# Minibinder edits against a Bacteroidaceae lipid-binding hydrolase

The target is a lipid-binding hydrolase from Bacteroidaceae, possibly just one domain of the full protein. The site in question combines exposed loops, several strands and a short stretch of helix.

Target sequence: MKKYIFLLFSVLAFALTACNKETEPGGTAVEKMAGEWVVKSEGVNDGEWFTVRTYNTASNVATEMWLEDKGLNYKIKVSVSYDARTFMTVEAVTNTIASKEDAPAPIKIKISEGKVQEGVYETPGGHISDKISFTVEADGQTYKVEGFRRTGFEEDNVI

Starting minibinder, 91 residues: MKIRVLKRFFDERAYMYTVILEYDDDDEGEKGQINAGLDLSEDEIKEFTQKVLDVLNNEDDDEEELDEIFDEFNVNDEDFKEILKKLLKKR

Predicted structure:
Amino acid sequence: MKKYIFLLFSVLAFALTACNKETEPGGTAVEKMAGEWVVKSEGVNDGEWFTVRTYNTASNVATEMWLEDKGLNYKIKVSVSYDARTFMTVEAVTNTIASKEDAPAPIKIKISEGKVQEGVYETPGGHISDKISFTVEADGQTYKVEGFRRTGFEEDNVI
Amino acid sequence: MKIRVLKRFFDERAYMYTVILEYDDDDEGEKGQINAGLDLSEDEIKEFTQKVLDVLNNEDDDEEELDEIFDEFNVNDEDFKEILKKLLKKR
Repeated sequence: MKKYIFLLFSVLAFALTACNKETEPGGTAVEKMAGEWVVKSEGVNDGEWFTVRTYNTASNVATEMWLEDKGLNYKIKVSVSYDARTFMTVEAVTNTIASKEDAPAPIKIKISEGKVQEGVYETPGGHISDKISFTVEADGQTYKVEGFRRTGFEEDNVI
Repeated sequence: MKIRVLKRFFDERAYMYTVILEYDDDDEGEKGQINAGLDLSEDEIKEFTQKVLDVLNNEDDDEEELDEIFDEFNVNDEDFKEILKKLLKKR
């Protein structure tokens, strides 16, 4: 009896958690991985900070999200492993941003080693925030990108 | 087919507005939601959503009207655009 009661509670809690994570009220399916990120990468933006955004796609499912990069000028869908807080592209994908003469954009983008880690990044202002990190291959060039989730502190407004 | 704005809110995590449209396809018994994060001001997202609904609920409007709205507001969510165009064809 005690063993069945414990298993029943565990199953019920797991089922409720699974259902709620897909359709949380007032949020998106990728809430914990969505963000406005202040990042940098050697060879991008003269080594200065730039913005990356992650957010839900039109389907609002936990298995994919938009990755939008203001430093390298791309926007693509990435595959998401939500419970692991990881993301990637299975293979190179076409950039949804069209390259223009006055606004060049890479054509093919591949993402690997994408990760969001809660509470592990010490910001320039000395605050603790979440970390994003990933490797991007853009038209044959490879960049390692990492940074922190936007904070509300003035000393962290480094862009 | 009925299409309405289910919700507009500022997503503090992504730091952008999100719009959620709801559609109800009576003929196929299909209901669904379409989500988009849009880098628009509060006034812009209200105007955008109203213009989109006016097109989708008006039998005289077509894809050209939607494309003009997308261009006016610099919408760059290609899945969102494609889904709206499909819904337009179904009505």

The structures and binding effects below, however believable, were all computed rather than measured. Each mutant was built on and compared with the best design up to that point, called the baseline.

## The binder's strands and helix 3

The first mutant carried R13Q/Q33L/E78D, and it was predicted to bind less readily. In a binder loop, Arg13 had hydrogen-bonded to the backbone of target Glu31 and Lys32 and paired backbones with Glu36. Gln13 kept only the packing on Ala34. Binder Leu33 found no steady partner, and although Asp78 settled against target Thr96, the pose shifted. The lost loop bonds may have mattered, but the edits were not separated. The starting design remained the baseline.

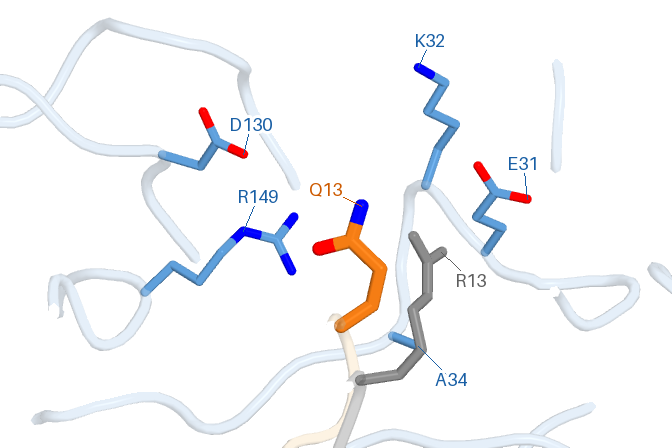
R13Q near target Glu31, Lys32, Ala34 and Arg149, with the old side chain gray, the new one orange and target residues blue. The close-ups each come from a single predicted structure, whose polar contacts are dashed; only those that persist from model to model count as bonds in the text.

When F9W/T18Q/I83M was introduced, predicted binding improved. All three positions had only grazed the target. On binder strand 1, Trp9 now packed on target Gly26 and hydrogen-bonded to its backbone, which a phenylalanine ring cannot do. Gln18, on strand 2, reached target Asn56 with a hydrogen bond, and Met83, on helix 3, packed on target Ala58. Longer side chains seemed to close small gaps, though none could be credited alone. This became the baseline.

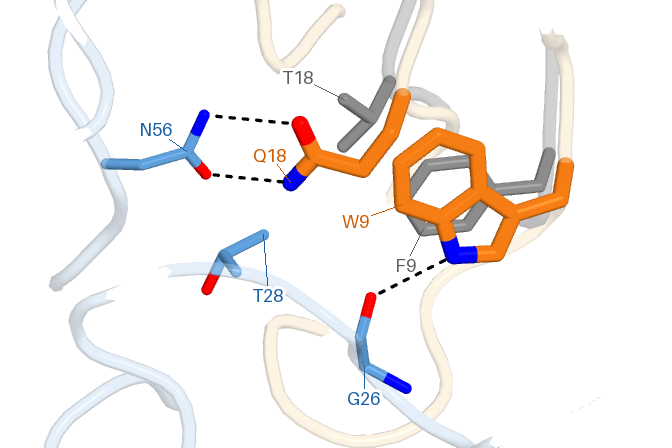
F9W and T18Q with target Gly26, Thr28 and Asn56.

With A14S/E78M/D79L, computed affinity fell sharply. The binder took a different pose, with none of the new residues in steady contact. Binder Ala14 had made a backbone hydrogen bond to target Arg53, while Asp79, on helix 3, had packed on target Trp66 and formed a salt bridge with Lys77. Leucine cannot pair with that charge, which was one plausible cause. The edits were dropped.

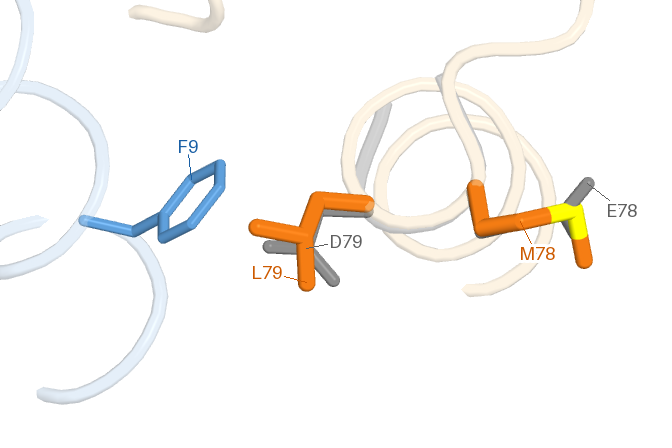
D79L and E78M near target Phe9, with the old binder laid onto the new pose.

## Strand 3 and the binder's loops

The next mutant carried N35W alone, and it was predicted to bind more readily. On binder strand 3, Asn35 had packed on target Ala58 and Asn60. Tryptophan gave up the side-chain hydrogen bond to the Ala58 backbone, but kept the packing and backbone pairing and also reached target Thr28. Covering these loops with a broad ring was apparently worth more than that bond, even with the hydrogen bonds of binder Asn76 and Asp77 rearranged or lost. Trp35 joined the baseline.

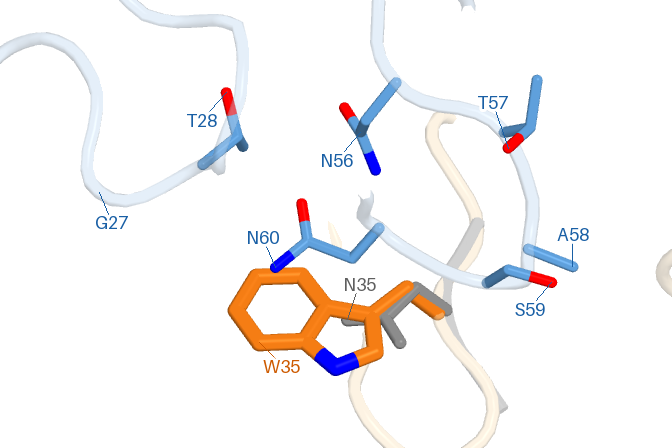
N35W among target Thr28, Ala58 and Asn60.

When D11L/E12M/A14D went in, modelled binding declined steeply. These positions, at the end of binder strand 1 and in the following loop, had offered little beyond Ala14's backbone bond to target Arg53. That bond vanished as the pose shifted, along with the bond from binder Arg13 to target Glu31. Asp14 may have been unwelcome near the acidic target Glu36, but the contacts did not single out a cause. The baseline stood.

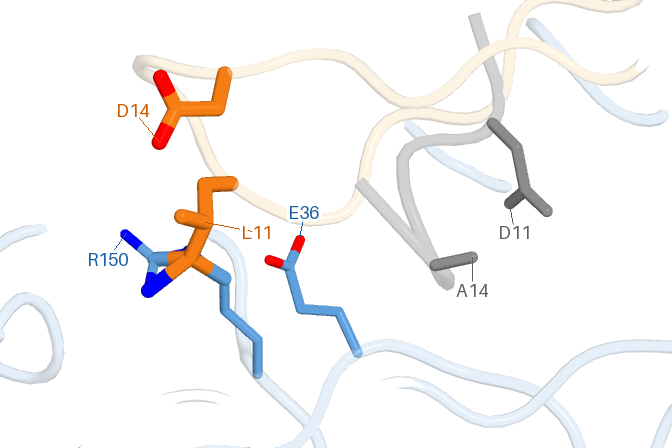
A14D and D11L near target Glu36 and Arg150, with the old binder laid onto the new pose.

With A14V/G37A/F48L, predicted affinity climbed. Binder Val14 traded the backbone bond to target Arg53 for packing on Ala34 and Gly35, a small nonpolar patch suited to a compact hydrophobic side chain. On strand 3, Ala37 laid a methyl group against target Tyr55, which glycine had hardly reached. Position 48, in helix 1, made no steady contact before or after. The added packing probably outweighed the loss of binder Tyr15's hydrogen bonds, and all three edits were carried forward.

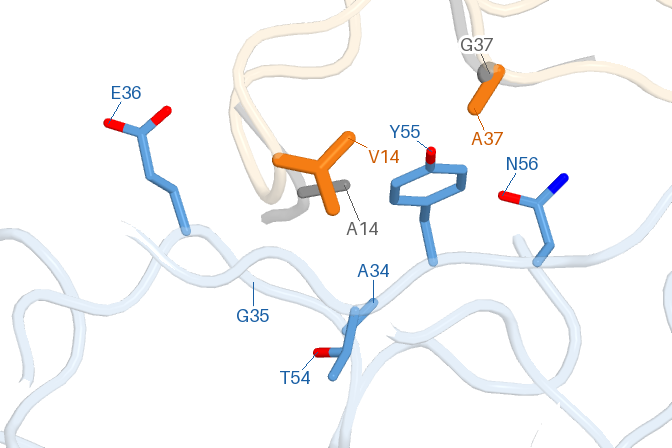
A14V and G37A with target Ala34, Gly35 and Tyr55.

The W9F/E42A/D77P mutant was predicted to bind far less readily. Binder Phe9 still packed on the target's Pro25 and Gly26, but lost the hydrogen bond to Gly26. Pro77 gave up the binder loop's bond and packing with target Trp66. Removing binder Glu42 from beside target Glu22 should have eased repulsion, yet did not compensate. The pose shifted, bringing binder Ile3 and Val5 onto the target's greasy N-terminal segment. Nothing was kept.

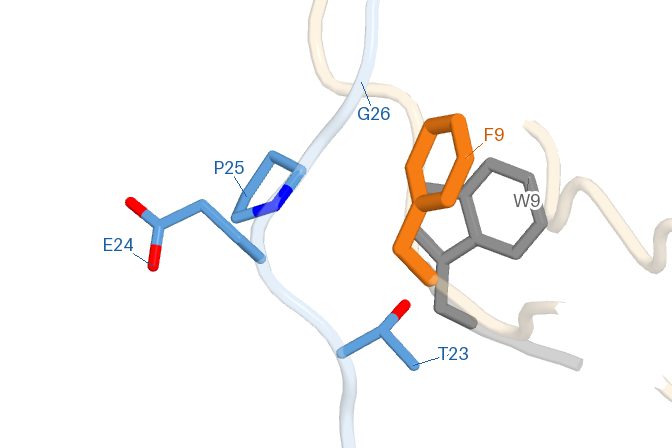
W9F beside target Glu24, Pro25 and Gly26, with the old binder laid onto the new pose.

When I34R was introduced, computed binding dropped heavily. Ile34, on binder strand 3, had only brushed target Ala58, and arginine packed on it. However, the pose moved and binder Asp77 came away from target Trp66. The isoleucine may have been supporting the binder's own fold, a job poorly suited to a charged side chain. The baseline kept Ile34.

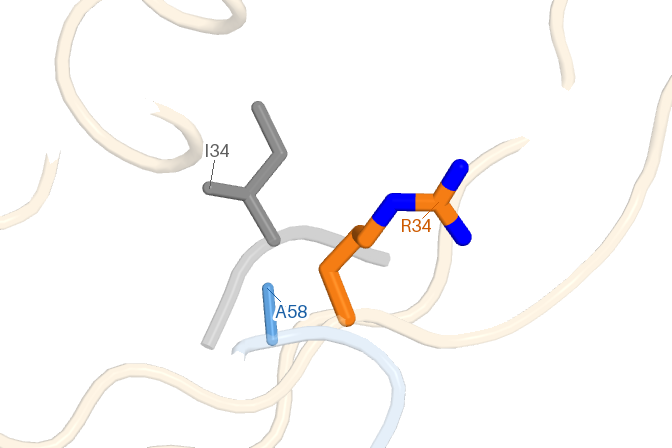
I34R next to target Ala58, with the old binder laid onto the new pose.

## Strand 1 and the turn after it

With R8K/R13I/Y15K, predicted affinity was roughly preserved. Binder position 8 had no steady contact either way. Ile13 lost arginine's hydrogen bond to target Glu31, but packed on Glu31 and Ala34, paired backbones with Glu36 and no longer put a positive charge near Arg149. Binder Lys15 kept tyrosine's packing on target Glu36 but not on Arg150. Gains and losses seemed to cancel, so the baseline was unchanged.

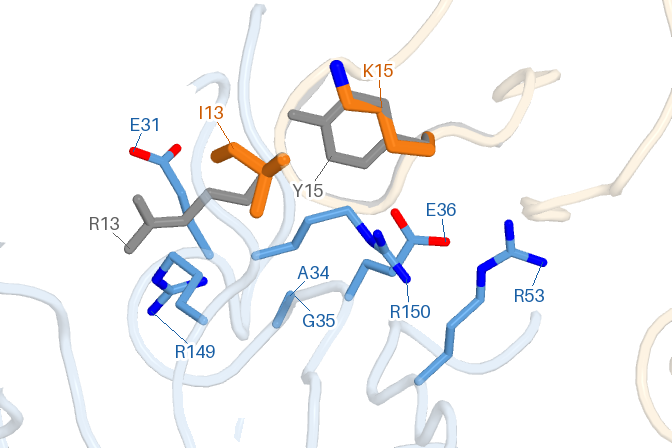
R13I and Y15K with target Glu31, Ala34, Glu36, Arg149 and Arg150.

Next came F10Q/R13K/E78L, and the binder was expected to bind much less readily. No reliable pose emerged, so there were no new contacts to read. Binder Phe10 had paired backbones with target Glu22 and Glu24, Arg13 had bonded to Glu31, and Glu78 had packed on Thr96. Glutamine has the same backbone groups, so any harm at position 10 was probably indirect, perhaps through a less stable strand. The mutant was discarded.

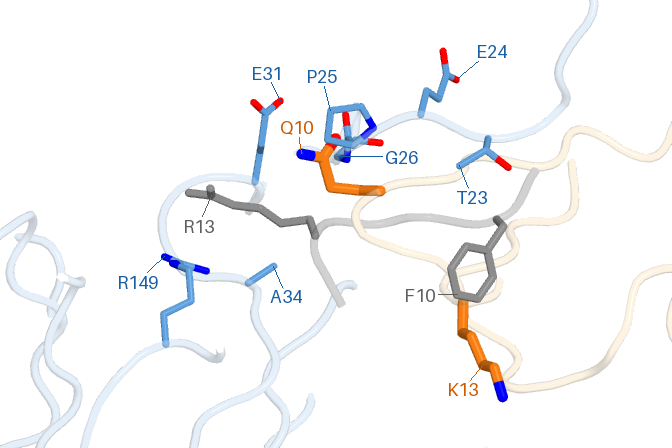
R13K and F10Q laid onto the baseline pose, near target Glu24, Gly26, Glu31 and Ala34.

When K7V/W9I/R13Q was introduced, predicted binding also fell a long way, again without a dependable pose. Binder Lys7 had formed a salt bridge with target Glu24, and Trp9 had packed on Glu24 and bonded to Gly26. Valine and isoleucine can supply neither polar interaction. Together with the change at Arg13, this likely loosened the hold on that target loop. The baseline stayed.

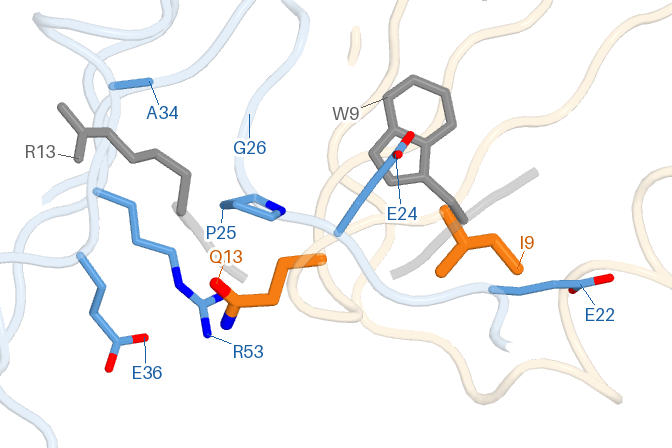
R13Q and W9I laid onto the baseline pose, near target Glu24, Gly26 and Ala34.

With E12Q, modelled affinity was essentially preserved. In the binder's turn, both side chains packed on target Thr23 and Pro25, and the backbone pairing with Glu24 survived. Shape and backbone position appeared to matter more here than charge. Glu12 was retained.

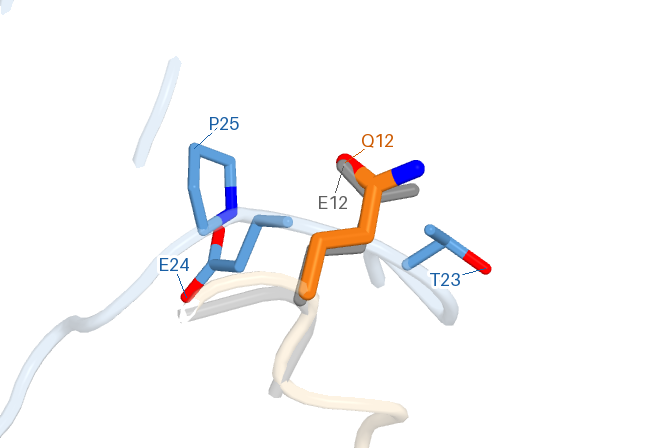
E12Q with target Thr23, Glu24 and Pro25.

## Around target Arg53 and Tyr55

The Y15G/M16I/D39G mutant was predicted to bind less readily. On binder strand 2, Gly15 lacked the ring that had packed on target Glu36 and Arg150, and Ile16 kept methionine's contact with target Tyr55 but not with Arg53. In a binder loop, Gly39 lost the salt bridge to Arg53. Thinner coverage of the target's strands was a reasonable explanation, and the edits were set aside.

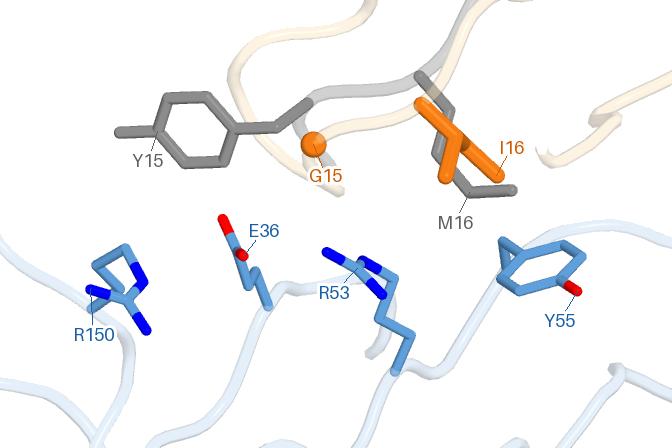
Y15G and M16I with target Glu36, Arg53, Tyr55 and Arg150.

When D11L/Y15F/D79N went in, computed binding declined severely and no trustworthy pose was found. Binder Asp11 had hydrogen-bonded to the backbone of target Gly26, and Asp79 had paired with target Lys77. Leucine cannot make that side-chain bond, and asparagine lacks the charge. These losses looked more serious than removing the hydroxyl of binder Tyr15, though that was not isolated. The baseline held.

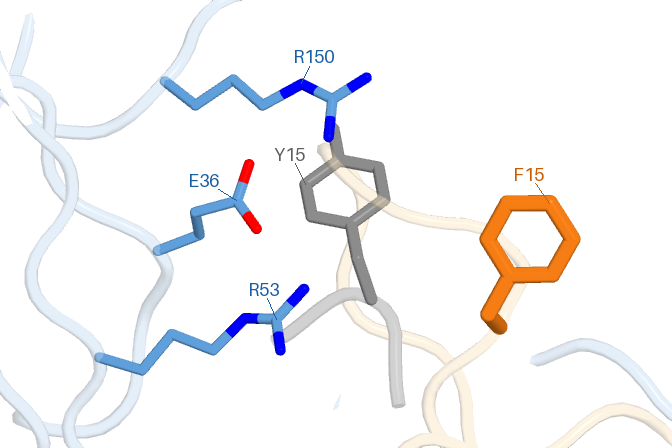
Y15F laid onto the baseline pose, near target Glu36, Arg53 and Arg150.

With D39N alone, predicted affinity stayed about level. Binder Asn39 lost the salt bridge and only skimmed target Arg53. That charge pair therefore seemed to contribute little, as is common for ones exposed to water. Asp39 stayed in the baseline.

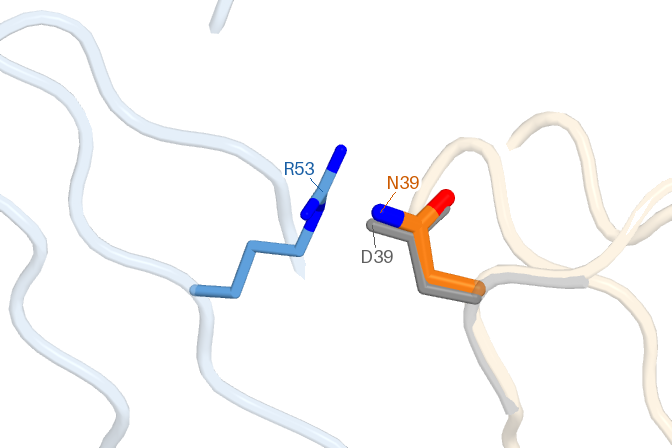
D39N beside target Arg53.

The A37T mutant was predicted to bind less readily. Binder Thr37 still packed on target Tyr55 and added a hydrogen bond to Asn56, so the contacts did not explain the decline. A branched, polar side chain may simply have fitted this spot less well. Ala37 was kept.

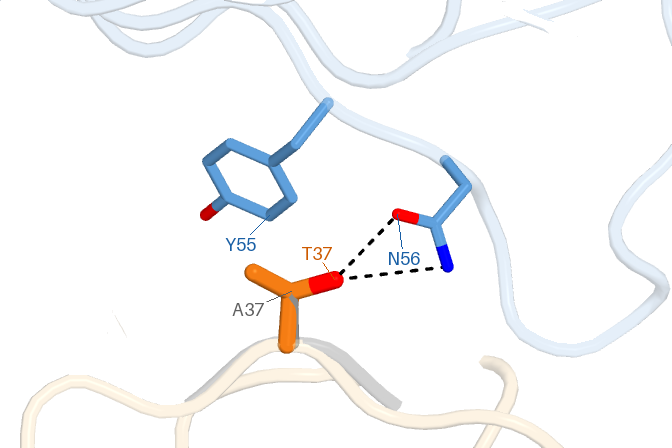
A37T with target Tyr55 and Asn56.

## What this target wants

The best design carried F9W/A14V/T18Q/N35W/G37A/F48L/I83M. It was predicted to bind far better than the start, with a confidently modelled interface.

Final sequence: MKIRVLKRWFDERVYMYQVILEYDDDDEGEKGQIWAALDLSEDEIKELTQKVLDVLNNEDDDEEELDEIFDEFNVNDEDFKEMLKKLLKKR

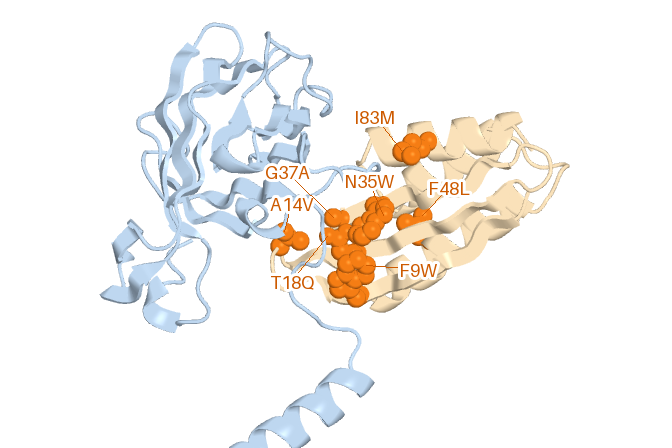
The final complex, with the target pale blue, the binder pale orange and side chains that differ from the start as orange spheres.

Along the target loop from Glu22 to Gly26, the predictions favored backbone pairing through binder positions 10 and 12, a positive Lys7 opposite Glu24, and hydrogen bonds from Trp9 and Asp11 to Gly26.

Across the middle of the site, they favored close packing: a large aromatic at binder position 35 over target Thr28, Ala58 and Asn60, compact Val14 on Ala34 and Gly35, small Ala37 and flexible Met16 on Tyr55, and Met83 on Ala58. Binder Gln18 supplied a polar partner for target Asn56. At target Trp66 and Lys77, the favored designs kept binder Asp77 and Asp79. Most of these preferences came from grouped edits, with Trp35, and alanine over threonine at 37, the best isolated.

The charges at binder positions 12 and 39 looked individually dispensable, and isoleucine at 13 with lysine at 15 was tolerated in combination. The predictions argued against arginine at 34 and threonine at 37 and, less certainly, against polar residues at 14, glycine at 15, and stripping the polar contacts from strand 1 or the two aspartates near target Trp66.